# Mutations in a minibinder against YurZ

Target, the Micrococcales alkylhydroperoxidase/carboxymuconolactone decarboxylase family protein YurZ: MDHSERLRRLVLDVQPEDPPCASATPVSLDARTRCLVRFAALVAVDASSPSVRHEIDHAVSEGASAEDIVDVLEAIGPLVGRAKVVTAAPRVAIALGVDLDLLGEY

Starting minibinder, 82 residues: SESELKERAKELIEEAERIIEELEEEIAKSEDNEDAEELLIEIKFIFIALKRVLEEEDNVELGEEYLEKIKNRAREVRELIQ

Predicted complex (target, then binder):
């Protein structure tokens, strides 16, 4: 199915008729990129902590690097606003095991 | 006025500090919950950012937004441990 027919179905709000057909359909965005797009959308809608964490983990499982995920936050920041990024950045740090050296002084 | 904004900034910081202190006590009294402890870490990071925007940018409006995010997470912590 080409992009014109896919777009037509989206415009008409036609529900996917066949759940298993996706295995035969080539997609332009690879899995890593799709996970990063979903992560960005979850940040933009202020999704719950579990939802954001699961998508970060999914993106990593599909080969996203820490730099990829940080790049997404920086890219969407001007669009979604600082408050959404400030809430997402700690979740990224925790999910990736990044020590920011901000909480501790021993 | 500037005096009112500085007083509001102090209130925001004090409210966030109170929330963090309360959550530390509540978590300490509850059974271990890794999700609640992670949320408290997130709250502490947001608090650092809250202090920075208030002290370095004098941005009370953004500080209000950051405190709201802290409150939302505090509610989540309380739901997890009770």
């Amino acid at each position: 199915m080409d992009h014109s027919e896919r777009l037509r179905r989206l415009v008409l709000d036609v529900q996917p008729e066949d759940p298993p057909c996706a295995s035969a359909t080539p997609v332009s965005l690879d899995a890593r990129t799709r996970c990063l797009v979903r992560f960005a959308a979850l940040v933009a809608v202020d999704a719950s902590s579990p939802s954001v964490r699961h998508e970060i983990d999914h993106a990593v499982s599909e080969g996203a690097s820490a730099e990829d995920i940080v790049d997404v936050l920086e890219a969407i920041g001007p669009l979604v606003g600082r408050a959404k990024v400030v809430t997402a950045a700690p979740r990224v740090a925790i999910a990736l095991g990044v020590d920011l050296d901000l909480l501790g002084e021993y | 006025s500037e005096s009112e904004l500085k007083e509001r900034a102090k209130e925001l910081i004090e409210e966030a500090e109170r929330i963090i202190e309360e959550l530390e006590e509540e978590i300490a009294k509850s059974e271990d919950n890794e999700d609640a402890e992670e949320l408290l870490i997130e709250i502490k990071f947001i608090f650092i950012a809250l202090k920075r925007v208030l002290e370095e940018e004098d941005n009370v409006e953004l500080g209000e937004e950051y405190l709201e995010k802290i409150k939302n997470r505090a509610r989540e912590v309380r739901e997890l441990i009770q």

The site centred on a helical stretch of the target from Arg82 to Ile94. From the binder's second helix, Glu42 paired with target Arg91, Glu38 and Ile41 lay against target Ile94, and Phe45 covered target Pro90, Leu100, Leu102 and Leu103. From its third helix, Tyr66 rested on target Ala83 and Val86, and Lys69 paired with target Asp46. In the loop between them, binder Glu57 formed a salt bridge with target Arg82.

All structures and binding outcomes here were predicted by modelling, not measured.

## D35E and K69S

After D35E and K69S, the binder showed a predicted gain in affinity over the starting design. Shortening binder Lys69 to serine gave up target Asp46 and Ala83 but kept Thr87, while binder Glu76 gained a hydrogen bond to the backbone of target Ser49. Position 35 had no lasting contact either way. The smaller side chain may have let the third helix settle better, though neither mutation was tested alone. Both were carried forward.

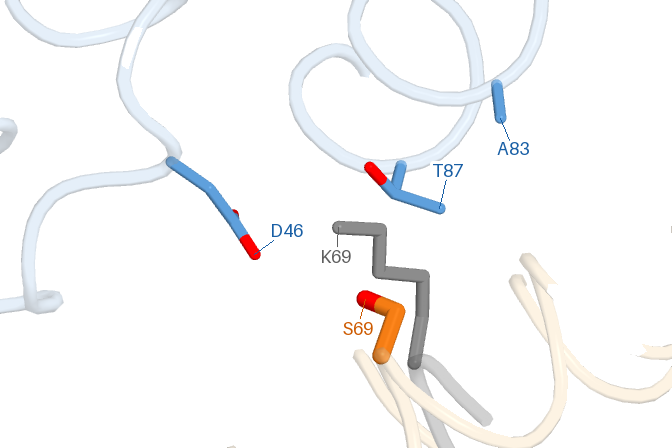
K69S, with the old side chain in gray, the new one in orange, and target Asp46, Ala83 and Thr87 in blue. Only one of the repeated predictions is pictured each time, with dashes for its possible hydrogen bonds; a bond that most other predictions lack is treated as absent in the text.

## K44M and F45V

Against the best design so far, the K44M and F45V mutant was predicted to be equivalent. Binder Met44 lay against target Tyr106 as the lysine had. Binder Val45 kept target Pro90 and Leu103 but no longer reached Leu100 or Leu102, suggesting that the full aromatic ring was dispensable. Neither mutation was kept.

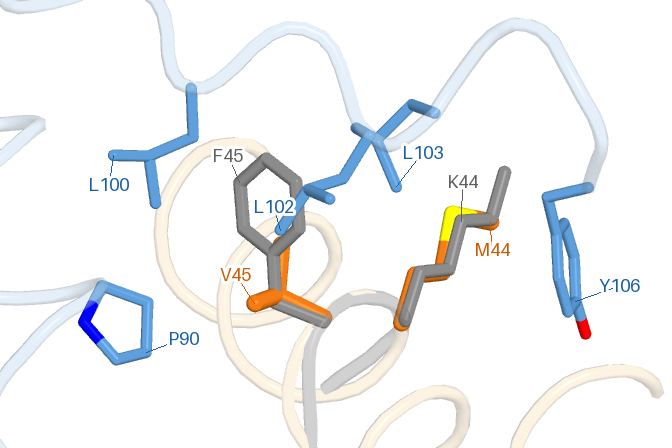
F45V and K44M beside target Pro90, Leu100, Leu102, Leu103 and Tyr106.

## E38Y, E57I, E65T and Y66H

The computed effect of E38Y, E57I, E65T and Y66H on binding was strongly negative. Binder Glu38 and Glu57 had paired with target Arg53 and Arg82, while binder Glu65 and Tyr66 had both touched target Ala83. The mutant could not be placed reliably, so its contacts were unknown. Removing the acidic partners of those arginines was one plausible cause.

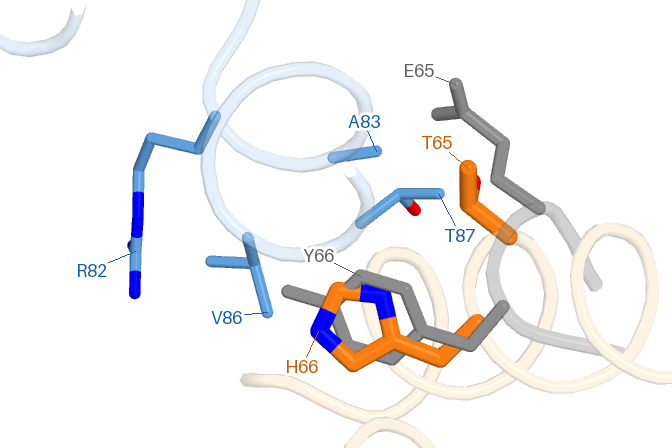
Y66H and E65T with target Arg82, Ala83, Val86 and Thr87.

## L39V, N72R and R73S

Under L39V, N72R and R73S, predicted affinity for the target went up. Binder Arg72 formed a salt bridge with target Asp46, which the asparagine had only grazed. R73S sacrificed a hydrogen bond to the backbone of target Thr87 but removed a positive charge beside target Arg91. Binder position 39 stayed peripheral, while binder Ile46 and Ala49 gained contact with target Val86. Better charge matching probably helped, though no mutation was isolated. All three were carried forward.

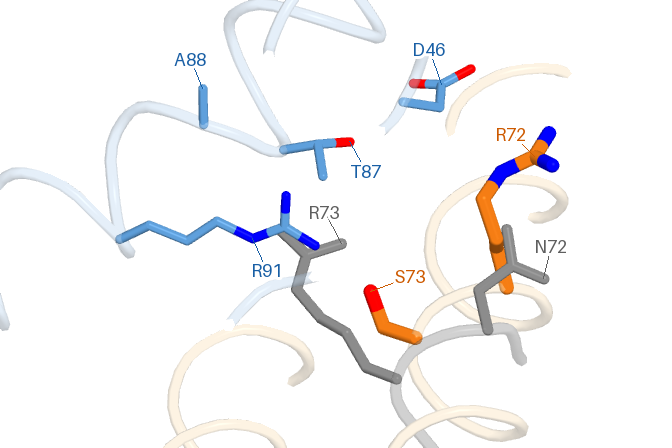
R73S and N72R near target Asp46, Thr87 and Arg91.

## F45H, F47M and R72I

For F45H, F47M and R72I, binding was expected to fall. Binder His45 kept the phenylalanine's neighbours but put a polar ring on a hydrophobic patch. Binder Ile72 could not pair with target Asp46, and target Tyr106 lost contact with binder positions 20, 44 and 47. Any of these changes could have contributed.

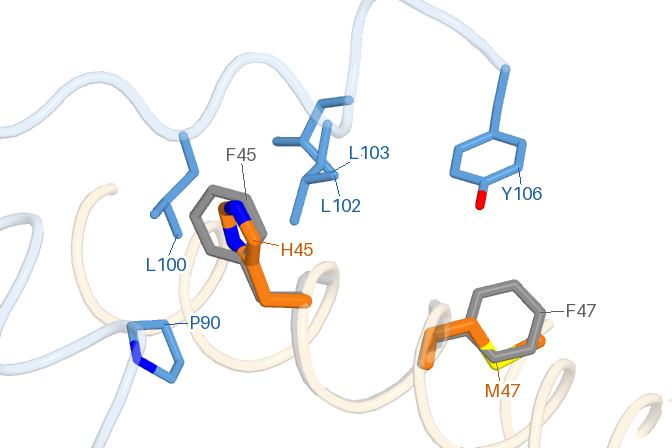
F45H and F47M with target Pro90, Leu100, Leu102, Leu103 and Tyr106.

## I48A, S69N and S73R

After I48A, S69N and S73R, the binder showed a large loss in modelled affinity relative to the best design so far. Binder Asn69 kept the hydrogen bond to target Thr87, and binder Arg73 found a salt bridge with target Asp46. However, binder Ala48 fell short of target Leu102, which also slipped away from binder Phe45. The lost hydrophobic packing may have outweighed the added polar contacts.

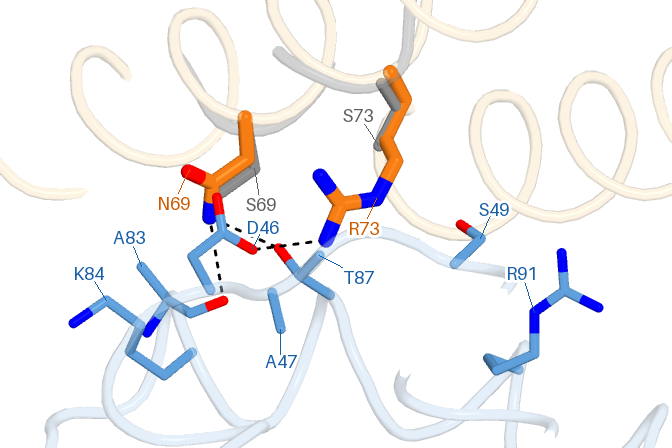
S69N and S73R among target Asp46, Ala83, Thr87 and Arg91.

## E42Q, N59R and R72V

Compared with the best design so far, the E42Q, N59R and R72V mutant was predicted to bind more weakly. Binder Gln42 retained the packing and the hydrogen bond to target Ser49, but not the salt bridge with target Arg91. Binder Val72 let go of target Asp46, and binder Arg59 brought a positive charge near target Arg82. Each change appeared to worsen the charge match.

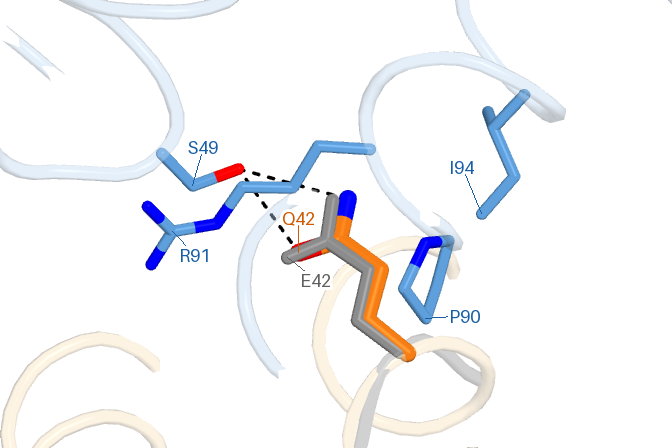
E42Q beside target Ser49, Pro90, Arg91 and Ile94.

## F45M, I46M, I48T and E57D

The predicted effect of F45M, I46M, I48T and E57D on binding was negative. Binder Met45 traded target Leu100 and Leu103 for Ile94, and binder Met46 lost target Val86. Binder Thr48 hydrogen-bonded to the backbone of target Leu102 but left Tyr106. Since binder Asp57 still paired with target Arg82, disturbed packing along the second helix seemed the likelier cause.

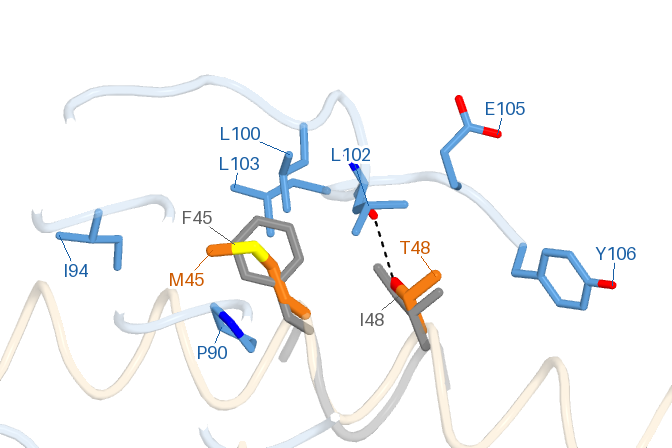
F45M and I48T with target Pro90, Ile94, Leu102 and Tyr106.

## E42V, K44L, A49G and E76Y

Under E42V, K44L, A49G and E76Y, computed affinity went down sharply, and no dependable bound arrangement emerged. Binder Glu42 and Glu76 had both paired with target Arg91 and hydrogen-bonded to target Ser49, so replacing them plausibly dismantled a polar network. Binder Lys44 had touched target Tyr106, and A49G removed the methyl group that met target Val86.

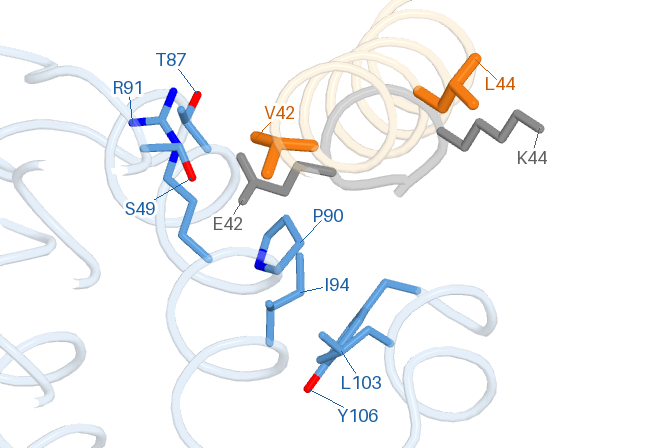
E42V and K44L with target Ser49, Arg91, Ile94 and Tyr106.

## E35D, E38Y, E42P and R52Q

For E35D, E38Y, E42P and R52Q, the model expected binding to fall steeply. Binder Asp35 lost target Pro50, and binder Tyr38 lost the salt bridge with target Arg53. Binder Pro42 kept its packing but lost the polar links to target Ser49 and Arg91, and may also have strained the helix. Removing binder Arg52's charge from beside target Arg82 did not compensate.

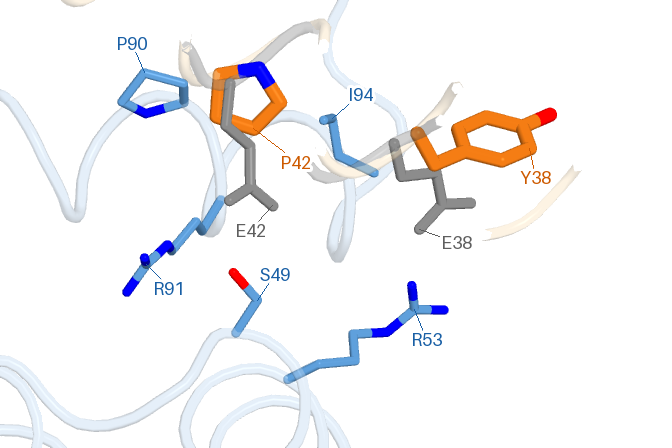
E42P and E38Y near target Ser49, Arg53, Arg91 and Ile94.

## E42Q, S69D and R72Q

After E42Q, S69D and R72Q, predicted affinity lay far below that of the best design so far. The glutamines gave up the salt bridges with target Arg91 and Asp46. Binder Asp69 preserved the hydrogen bond to target Thr87, but its negative charge may have been unwelcome at a position that had once reached target Asp46.

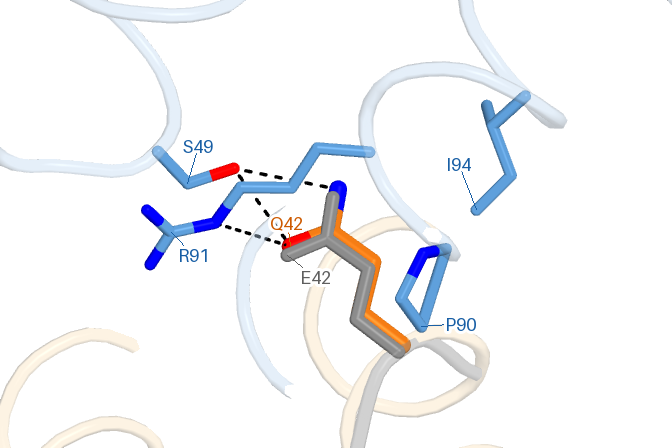
E42Q with target Ser49, Pro90, Arg91 and Ile94.

## V39A, A49G, E57F and S69H

Against the best design so far, the V39A, A49G, E57F and S69H mutant was computed to be much weaker. Its position on the target was too uncertain to read contacts from. Binder Val39 had been marginal, but binder Ala49, Glu57 and Ser69 had engaged target Val86, Arg82 and Thr87 respectively, so the grip on that helix probably suffered in several places.

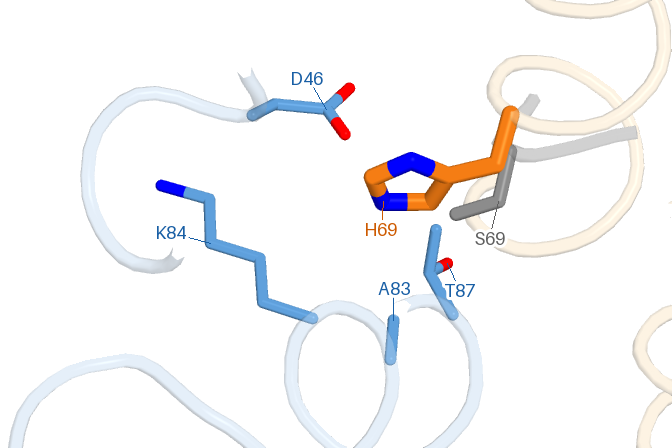
S69H with target Asp46, Ala83, Lys84 and Thr87.

## E24S, I41W and Y66W

The modelled effect of E24S, I41W and Y66W on binding was strongly negative, and the binder shifted on the target. Binder Trp66 left the tyrosine's place on target Arg82, Ala83 and Val86 for Asp46 and Thr87. Binder Trp41 lost target Ile94, while position 24 stayed outside the interface. The tryptophans may have been too bulky for the original fit.

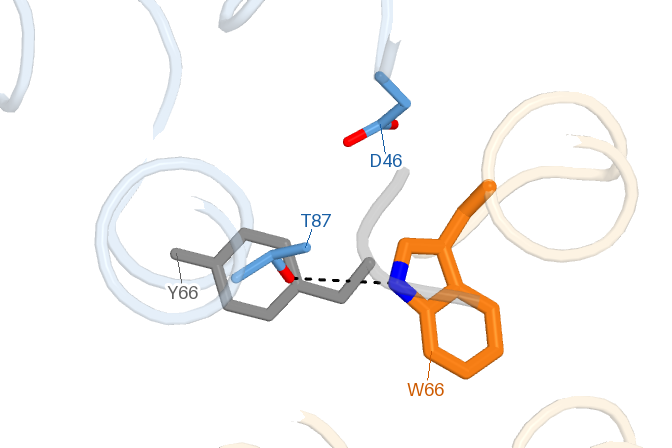
Y66W with target Asp46 and Thr87, the old binder laid onto the new pose.

## I41D, F47H, E57Y and Y66F

Under I41D, F47H, E57Y and Y66F, expected affinity dropped a long way. Binder Asp41 moved from target Ile94 to Leu103, setting a charge against a hydrophobic side chain. Binder Tyr57 and Phe66 both lost target Arg82, although binder His47 added a hydrogen bond to target Tyr106. Binder Glu76 also parted from target Arg91, suggesting that the disturbance spread.

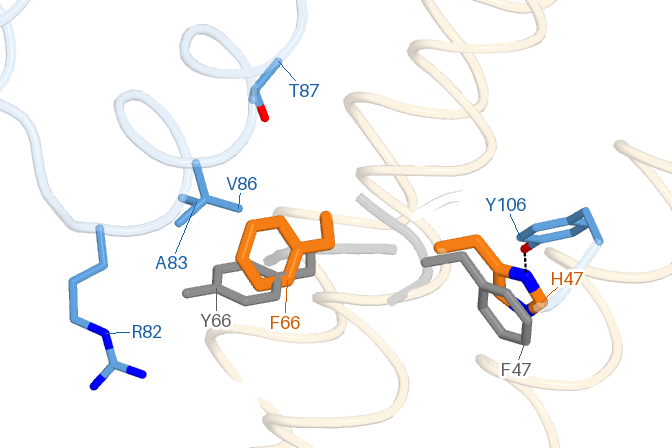
Y66F and F47H beside target Arg82, Ala83, Val86 and Tyr106.

## E42W, K44I, E57W and Y66W

For E42W, K44I, E57W and Y66W, binding was predicted to fall heavily, and modelling gave no trustworthy complex. Tryptophans replaced the acidic partners of target Arg91 and Arg82, as well as the tyrosine over target Ala83 and Val86. K44I altered a neighbour of target Tyr106. Lost charge pairing and added bulk were both plausible causes.

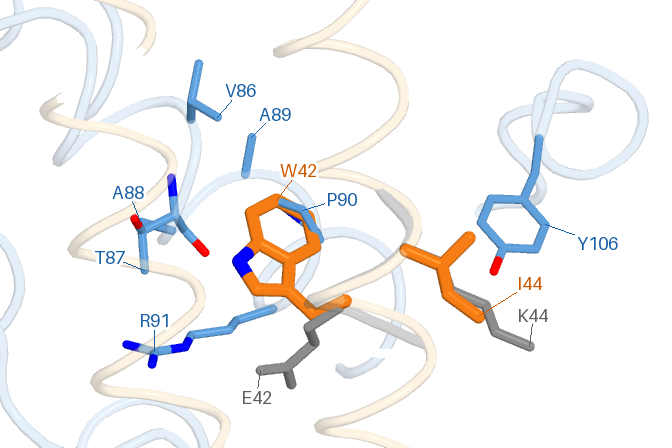
E42W and K44I with target Pro90, Arg91 and Tyr106, the mutant laid onto the earlier design's pose.

## E38I, F45L, V53L and E65Q

After E38I, F45L, V53L and E65Q, the binder showed a computed gain in affinity over the best design so far. Binder Ile38 offered target Ile94 a hydrophobic partner, while target Arg53 exchanged binder Glu38 for Glu35 and Glu42. Binder Leu45 released target Leu100 but held Pro90, Leu102 and Leu103. Binder positions 53 and 65 remained at the fringe, and binder Arg52 no longer sat near target Arg82. The gain may have reflected both packing and rearranged charges. All four mutations were carried forward.

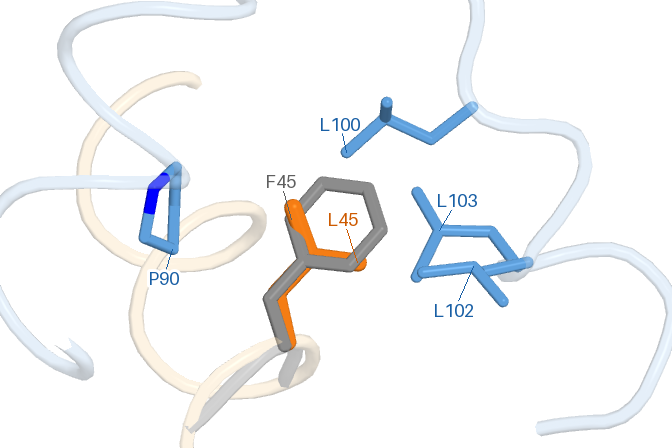
F45L against target Pro90, Leu100, Leu102 and Leu103.

## A49G and S73D

Relative to the best design so far, the A49G and S73D mutant was predicted to be weaker. Binder Gly49 lost target Val86 and may have loosened the helix. Binder Asp73 formed a salt bridge with target Arg91, which the serine had only brushed, but binder Glu76 lost its own, so the new pair apparently just displaced an existing one.

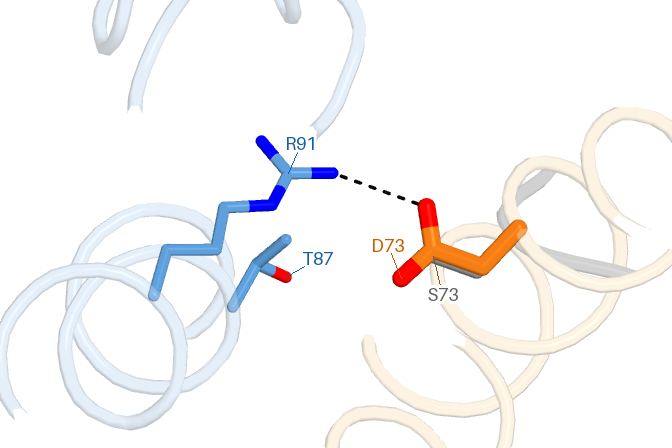
S73D beside target Thr87 and Arg91.

## I41F and Q65P

The predicted effect of I41F and Q65P on binding was strongly negative. Binder Phe41 met target Ile94 and Leu103 more fully than the isoleucine had, and binder position 65 still only skimmed target Ala83, so local contacts did not explain the loss. Proline may have distorted the third helix, consistent with binder Glu57 and Leu62 both losing target Arg82.

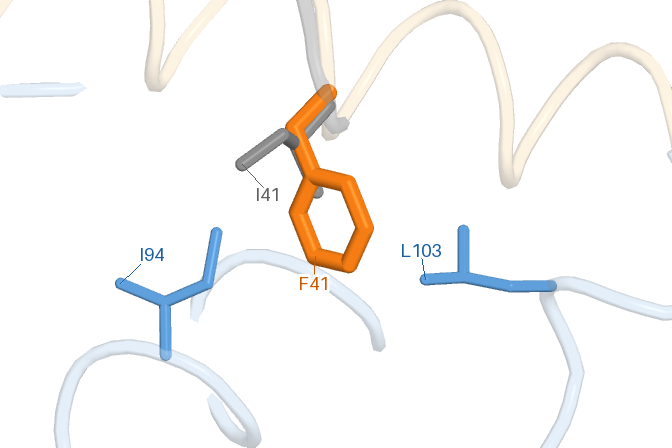
I41F with target Ile94 and Leu103.

## The final design and what the target wants

The best design overall carried D35E, E38I, L39V, F45L, V53L, E65Q, K69S, N72R and R73S. It was predicted to bind far better than the starting design, through a confidently modelled interface.

Final sequence: SESELKERAKELIEEAERIIEELEEEIAKSEDNEEAEIVLIEIKLIFIALKRLLEEEDNVELGEQYLESIKRSAREVRELIQ

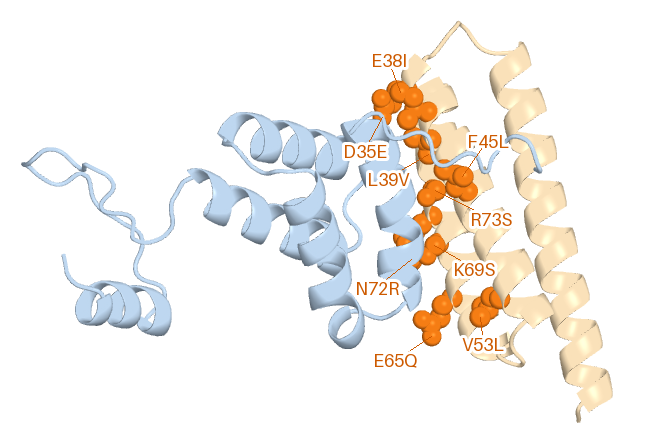
The whole final complex, with the target in pale blue, the binder in pale orange and side chains that differ from the start as orange spheres.

The predictions favored a hydrophobic face on the binder's second helix: Ile38 against target Ile94, Leu45 against target Pro90, Leu102 and Leu103, Ile46 and Ala49 against target Val86, and Phe47 and Ile48 against target Tyr106. Position 45 did not need to be aromatic. On the third helix, they favored Tyr66 over target Arg82, Ala83 and Val86, with small, neutral serines at 69 and 73.

Around that face, they favored opposite charges: binder Glu42 and Glu76 for target Arg91, binder Glu35 and Glu42 for target Arg53, an acid at binder position 57 for target Arg82, and binder Arg72 for target Asp46.

They disfavored removing the charges at binder positions 42, 57 and 72, putting proline or glycine into the contacting helices, shrinking Ile48, enlarging Ser69, and replacing Ile41 or Tyr66. Every mutant combined several mutations, so these preferences remained inferences from recurring patterns.